Editing a nanobody against a bacterial collagenase-like protease

The target was the collagenase-like protease of a Bacteroidales bacterium: MFNRGFWDGYYLGRRLGEWSQRHSSSATKRKEFIGIATNYFSNLEVGEFVVQTGEINIGDEIIIMGPTTGVLETCITEIHNNHGKAEKAVKGEVFAVRVPDKIRRNDKLYKLVLNT

The starting nanobody, numbered sequentially along its chain, was: QVQLVESGGGSVQAGGSLRLSCVASGDIFSIKVMGWFRQAPGKEREGVAALVVFDGRPYYADSVKGRFTVSLDNAKNTVYLQMNSLKPEDTALYYCAARNSFKGGWDEVDNYNYWGQGTQVTVSA

Predicted starting complex, target first:
Amino acid sequence: MFNRGFWDGYYLGRRLGEWSQRHSSSATKRKEFIGIATNYFSNLEVGEFVVQTGEINIGDEIIIMGPTTGVLETCITEIHNNHGKAEKAVKGEVFAVRVPDKIRRNDKLYKLVLNT
Amino acid sequence: QVQLVESGGGSVQAGGSLRLSCVASGDIFSIKVMGWFRQAPGKEREGVAALVVFDGRPYYADSVKGRFTVSLDNAKNTVYLQMNSLKPEDTALYYCAARNSFKGGWDEVDNYNYWGQGTQVTVSA
């Protein structure tokens, strides 16, 4: 219902070298496209996104990318959809997450997944 | 519709503490921000504290930072305002408020859709 979450505290700016450099040599991660940003509320630092494919879950590492925004990386600690707190968001749903830096409409949302 | 009911107001000496409660009921799944406002006689209603519901982030007016703490108990649908080190200038009618949008600042009265009846806090010197 009402819920308290915690932003994991990092955003922005993991350099691409950090991703490629120190993941396990037996496991690599890839970006899976999930959807796009639909709104940003700068006063409260909230980004809204729509899921266009797949799903997003609490605990997922996400990347937000856009031509002006650059690359922002964060972790999903809470999901809020049109029906309140949720454990995940699926195709067609809009969800909110804290984003401490400005993002722009149509910025792309990815999640990091292990290669299979 | 959302209903908000405050409690916990009263009279206290300067330096004392009070804890306000606000129970939310009705269509509470739509609530995105909960706030506390206050209005002293002859003054405009002003923001005291607010909390973004889904991640628990608090906001405070400068005049209360370090003295007041806003918190949420999801199991009880209740937001609290713990008021410590109270001063006579904290005397006011305190309102709980809720809104269903993230638009605008946390302390903007016009952004809040639902309001409680208020609970009086009186701090004597």
């Amino acid at each position: 219902m009402f819920n308290r979450g915690f932003w994991d505290g990092y955003y922005l700016g993991r350099r691409l070298g950090e991703w490629s450099q120190r993941h396990s040599s037996s496991a690599t991660k890839r970006k899976e496209f999930i959807g796009i940003a639909t709104n940003y509320f700068s006063n409260l630092e909230v980004g809204e996104f729509v899921v266009q494919t797949g799903e997003i879950n609490i605990g997922d590492e996400i990347i937000i990318m856009g031509p002006t925004t650059g690359v922002l990386e964060t972790c999903i600690t809470e999901i809020h959809n049109n029906h309140g707190k949720a454990e995940k968001a699926v195709k067609g749903e809009v969800f909110a997450v804290r984003v401490p830096d400005k993002i722009r409409r149509n910025d792309k949302l990815y999640k990091l997944v292990l290669n299979t | 519709q959302v209903q908000l009911v405050e409690s916990g107001g009263g009279s206290v000496q300067a330096g004392g503490s009070l804890r306000l409660s606000c129970v939310a009921s009705g269509d509470i799944f739509s609530i995105k921000v909960m706030g506390w406002f206050r209005q002293a006689p002859g003054k405009e209603r002003e923001g005291v504290a607010a909390l973004v519901v889904f991640d628990g982030r608090p906001y405070y007016a400068d005049s209360v930072k370090g003295r007041f703490t806003v918190s949420l108990d999801n199991a009880k649908n209740t937001v609290y305002l713990q008021m410590n080190s109270l001063k006579p200038e904290d005397t006011a009618l305190y309102y709980c408020a809720a809104r269903n949008s993230f638009k605008g600042g946390w302390d903007e009265v016009d952004n809040y859709n639902y309001w409680g009846q208020g609970t009086q806090v009186t701090v004597s010197a």

All structures and changes in binding described here were computed by a model, and none was measured.

The first candidate carried F54S in CDR2, where the binder's Phe54 lay against target residues Val46, His80, Ala96 and Val97. Predicted affinity for the target after F54S was greatly reduced, and the starting design remained the template for further edits. The variant could not be placed reliably on the target, probably because a small, polar serine cannot cover this largely nonpolar patch as a phenyl ring does.

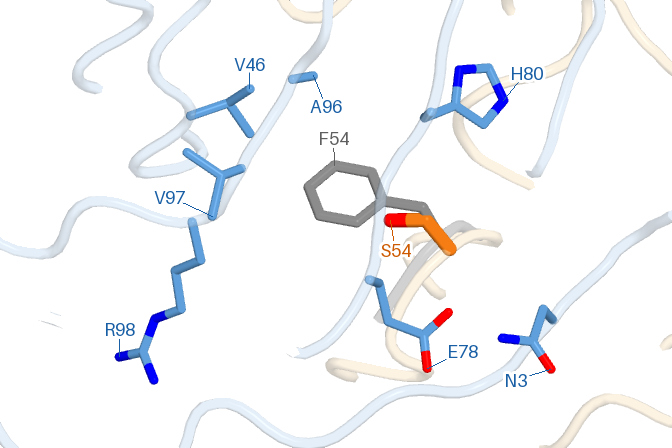
F54S laid onto the template's pose near target Val46, His80, Ala96 and Val97, with the old side chain gray, the new one orange and target residues blue. Each close-up shows one of several predicted models, with close polar atoms joined by dashes; the discussion ignores those that don't recur across predictions.

The edit R99K changed a CDR3 arginine that only grazed the target's Leu44. It was predicted to be roughly affinity-neutral and was not kept. Lysine made the same marginal contact, suggesting that another long, positive side chain could serve here.

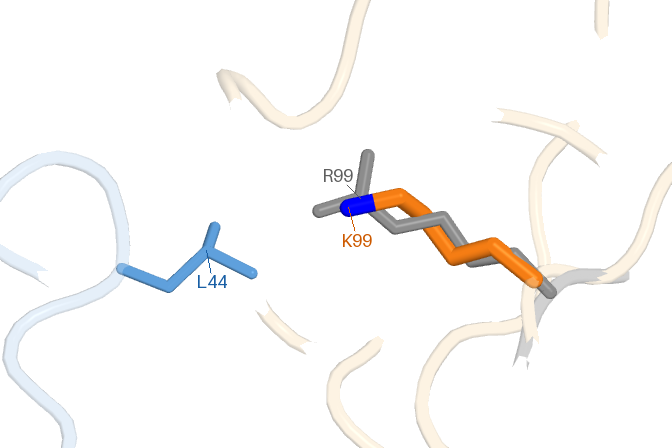
R99K beside target Leu44.

In CDR1, I31V shortened an isoleucine at the edge of the target's His80. The variant kept about the same computed affinity, and the template stood. Valine still brushed that histidine, so the missing methyl group seemed to matter little.

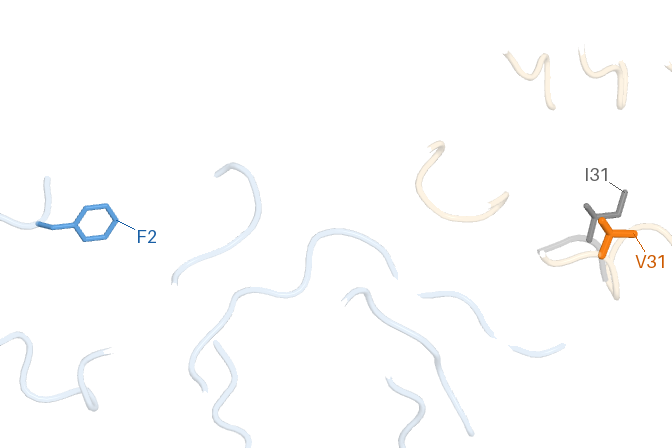
I31V with target Phe2.

The binder's Arg99, in light contact with target Leu44, was next changed by R99I. Modelled affinity fell sharply, and the edit was dropped. No dependable binding pose emerged. So faint a contact does not explain the loss, but since lysine was tolerated, the loop may need positive charge or flexibility that the branched, nonpolar isoleucine lacks.

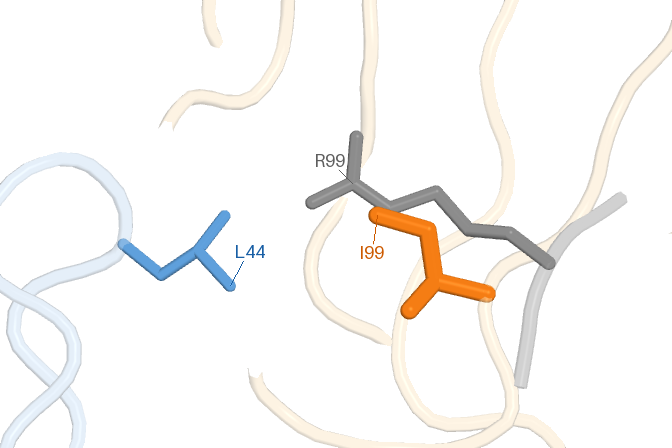
R99I beside target Leu44.

The pair R57N/G104E altered two loops. Arg57 in CDR2 hydrogen-bonded to the backbone of target Leu44 and rested against target Arg98 despite their like charges, while Gly104 in CDR3 skimmed target Asn43 and Leu44. The pair was predicted to be strongly affinity-reducing and was discarded. The candidate had no well-defined pose. Asparagine may have been too short, or glutamate may have crowded a space suited to glycine, but the effects could not be separated.

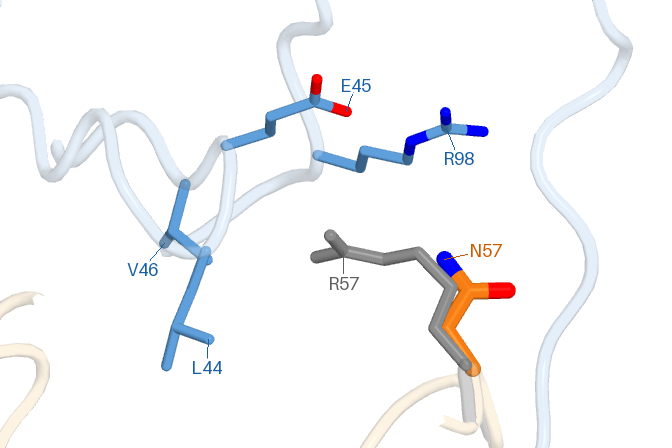
R57N laid onto the template's pose near target Leu44, Glu45, Val46 and Arg98.

The edit I28L replaced a CDR1 isoleucine that made no lasting contact with the target. This variant lost much of its predicted affinity and was set aside. Its placement became uncertain, which the contacts do not explain. The branching of isoleucine may help to shape the loop.

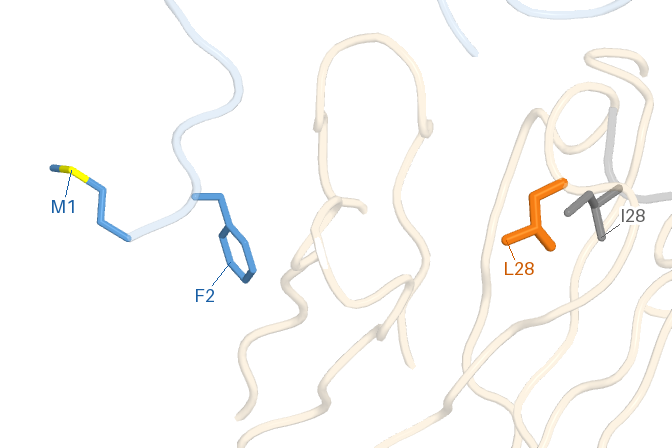
I28L with target Met1 and Phe2.

The next candidate was I31M/G56S. The binder's Ile31 lightly touched target His80, and its Gly56, in CDR2, had no consistent partner on the target. Predicted affinity improved, and this candidate became the template. Neither Met31 nor Ser56 held a steady contact, but the binder's Val52 now packed against target Leu44. The benefit was therefore probably indirect, perhaps a resettling of the loops, and could not be assigned to either edit alone.

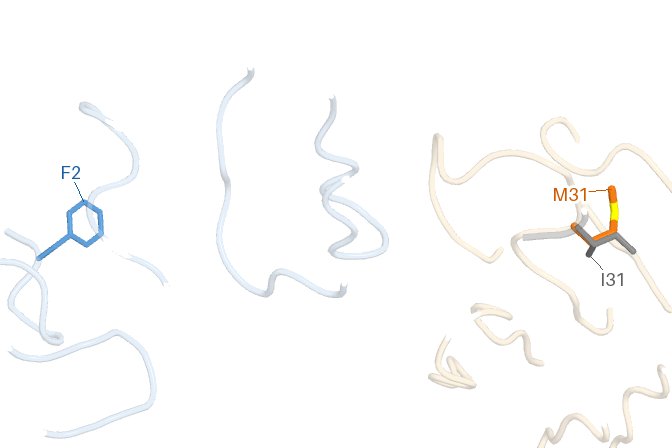
I31M with target Phe2.

The combination F29S/R57K/K103D involved all three loops. In the template, Phe29 grazed target Gly84, Arg57 retained its contacts with target Leu44 and Arg98, and Lys103 leaned on target Phe41. The set was computed to be affinity-enhancing and was carried forward. Ser29 lay lightly along target His80, His83 and Gly84. Lys57 gave up the backbone hydrogen bond but stayed against target Arg98, and Asp103 still met target Phe41. Elsewhere, the binder's Lys32 settled against target His80, and its Phe54 and Asp55 against target Glu78. This broader fit may explain the gain, although no single edit was isolated.

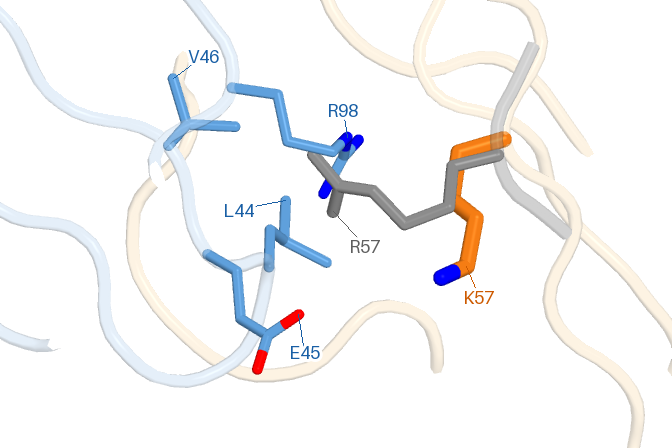
R57K with target Leu44, Glu45, Val46 and Arg98.

The edit K32T then replaced the CDR1 lysine lying against target His80. The variant gained predicted affinity and became the template. Thr32 scarcely reached the histidine, which was now contacted by the binder's Phe102, while the binder's Phe54 lost its contact with target Ala96. A shorter, uncharged side chain plausibly let the aromatic ring approach His80, a partner that may suit it better than lysine does.

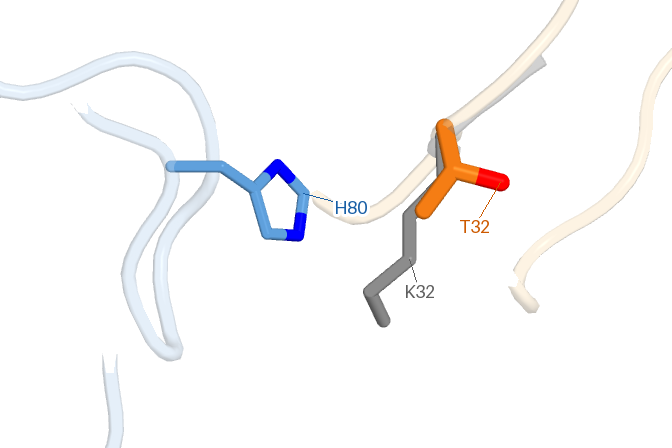
K32T beside target His80.

Three aromatic residues of the binder changed in F54A/F102Y/W106Y. Phe54 covered target Val46, Glu78, Ile79, His80 and Val97. In CDR3, Phe102 covered target Phe41, Leu44, Val46, His80 and Ala96, and Trp106 just reached target Leu44. Expected affinity was greatly reduced, so the template was retained. No reliable complex was modelled. Losing the ring at position 54 was a likely contributor, given F54S, but the other edits may also have cost something.

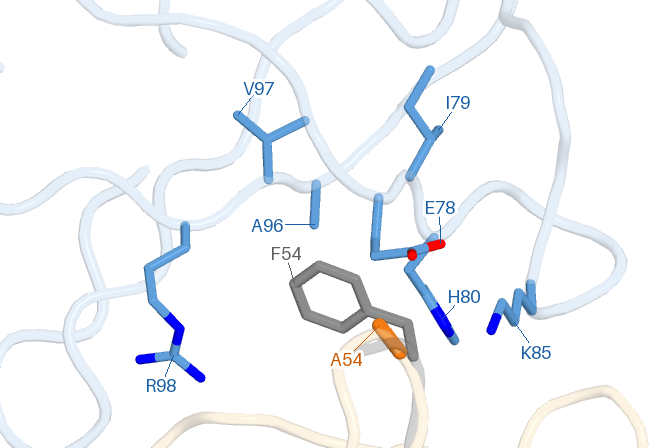
F54A laid onto the template's pose near target Glu78, Ile79, His80 and Val97.

The pair V52F/Y59I changed CDR2 residues that both pressed against target Leu44, with Tyr59 by now also hydrogen-bonding to its backbone. The pair was predicted to be strongly affinity-reducing and was not adopted. The binding pose was left unresolved. Phenylalanine may have overfilled the space beside the leucine, and the isoleucine side chain cannot form tyrosine's hydrogen bond, so either edit could have been responsible.

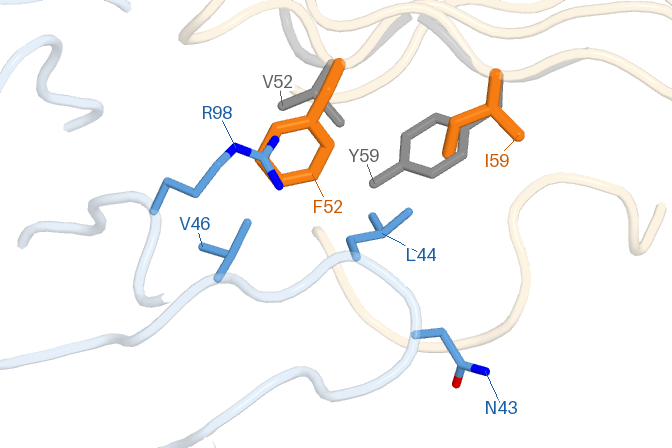
V52F/Y59I laid onto the template's pose near target Asn43, Leu44, Val46 and Arg98.

In T32K/R99K, lysines replaced the binder's Thr32 and Arg99, which made glancing contacts with target His80 and Leu44, respectively. The variant lost a great deal of computed affinity and was dropped. Lys32 only brushed the histidine, and Lys99 had no persistent contact. The binder's Phe54 regained target Ala96, but its Phe102 left target His80, and its Ser29 lost a backbone hydrogen bond that the template made with target Gly84. This partial reversal of the K32T rearrangement pointed toward position 32, although R99K had been tested alone only in the starting design.

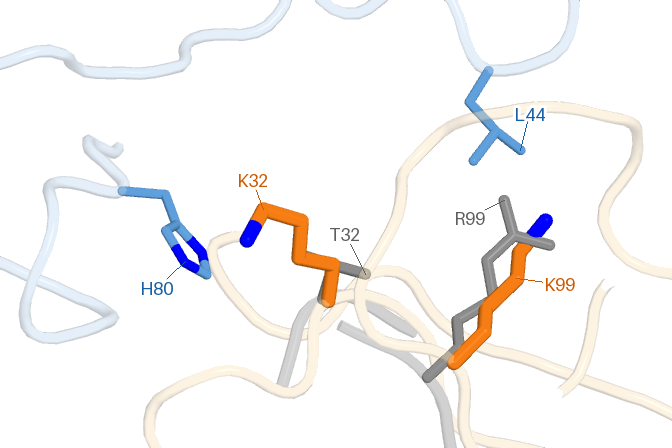
T32K/R99K with target Leu44 and His80.

The edit S29Q lengthened the CDR1 serine whose backbone was hydrogen-bonded to that of target Gly84. Predicted affinity was essentially unchanged, and serine stayed in the template. Gln29 preserved the bond, as is reasonable for an interaction that uses no side-chain atoms.

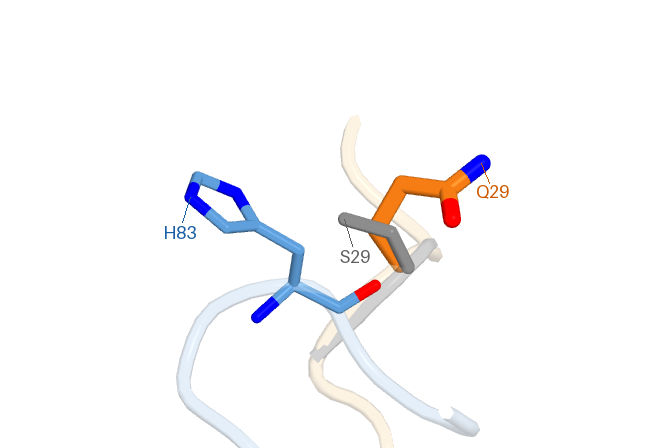
S29Q beside target His83.

The same serine, with its backbone link to target Gly84, was changed by S29P. This edit was modelled as severely affinity-reducing and was rejected. No trustworthy pose was found. Proline has no amide hydrogen to donate and restricts backbone angles, so it probably disrupted either the bond or the loop shape that supported it.

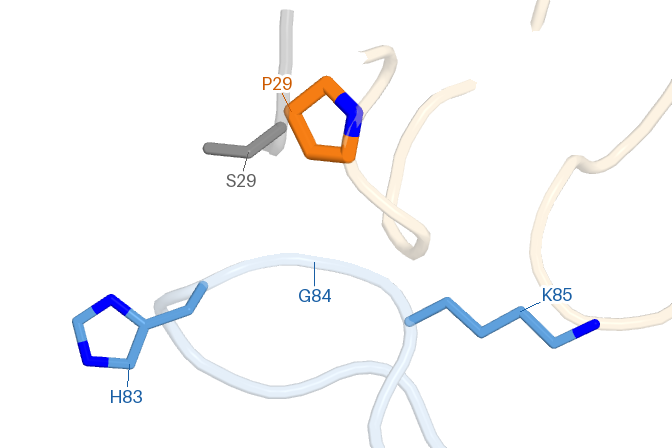
S29P laid onto the template's pose near target His83, Gly84 and Lys85.

The candidate S29R/D55S/F102P altered that serine together with the binder's Asp55 and Phe102. Asp55 lay against target Glu78 and formed a salt bridge with target Arg98, while Phe102 occupied the patch around target Phe41, Leu44 and Val46. The variant lost much of its predicted affinity and was not kept. It could not be positioned with confidence. Removal of the salt bridge, loss of the aromatic ring and a proline in CDR3 were all plausible causes, and an effect of Arg29 could not be excluded.

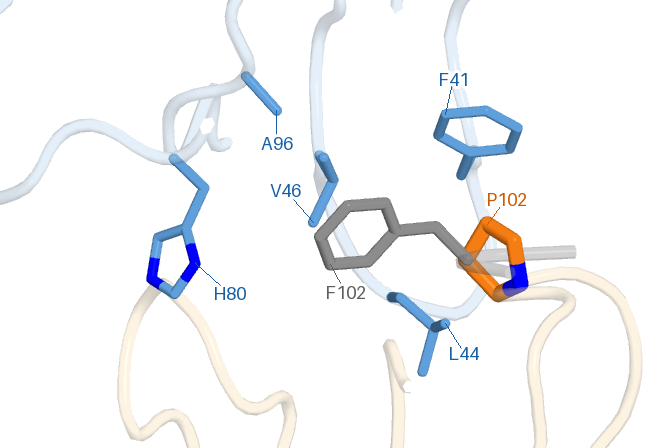
F102P among target Phe41, Leu44, Val46, His80 and Ala96.

The edit Y59S replaced the CDR2 tyrosine that both rested on target Leu44 and hydrogen-bonded to its backbone. Computed affinity dropped steeply, leaving the template in place. Ser59 made no stable contact. The binder's Thr32 gained packing against target His80, but its Phe54, Asp55 and Asp103 lost theirs with target Ile79, Glu78 and Phe41, respectively. Serine's hydroxyl presumably could not reach as far as tyrosine's, and the scattered losses suggested that Tyr59 helped seat the whole interface.

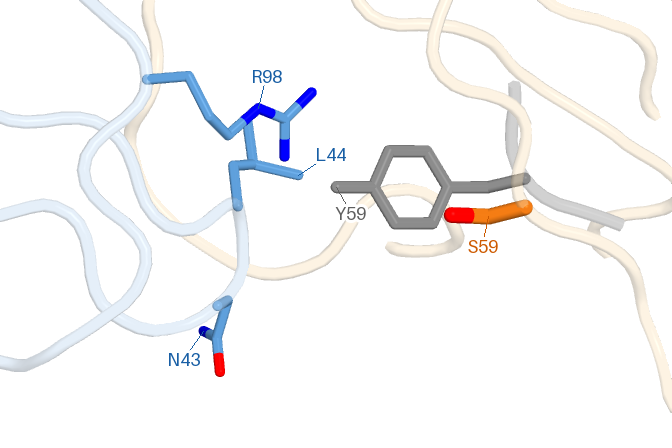
Y59S with target Asn43, Leu44 and Arg98.

The best design overall carried F29S/I31M/K32T/G56S/R57K/K103D. It had a confidently modelled interface and was predicted to bind far better than the starting nanobody. Its sequence was: QVQLVESGGGSVQAGGSLRLSCVASGDISSMTVMGWFRQAPGKEREGVAALVVFDSKPYYADSVKGRFTVSLDNAKNTVYLQMNSLKPEDTALYYCAARNSFDGGWDEVDNYNYWGQGTQVTVSA

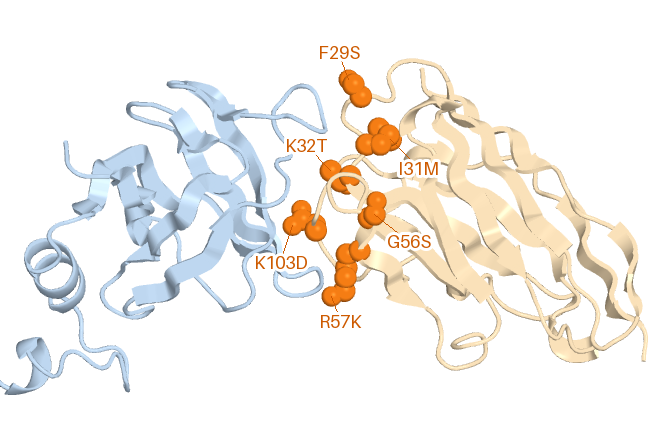
The whole final complex, with the target pale blue, the binder pale orange and the side chains that differ from the start as orange spheres.

The predictions favored a binder built around aromatic side chains. Its Phe54 and Phe102 covered the target surface running from Phe41 and Leu44 across Val46 to His80 and Val97. Its Tyr59 offered both a ring and a hydrogen bond to target Leu44, with the compact Val52 alongside. Around this core, the acidic Asp55 paired with target Arg98, Lys57 lay against the same arginine, and Asp103 met target Phe41, although none of these three was tested alone.

In the binder's CDR1, the predictions preferred threonine to lysine at position 32, and accepted serine or glutamine at position 29, where the backbone bonded to target Gly84. They disfavored small side chains at binder positions 54 and 59, proline at 29, isoleucine in place of the long, positive residue at 99, and even leucine for Ile28. As those last two cases suggest, little contact with this target does not make a position safe to change.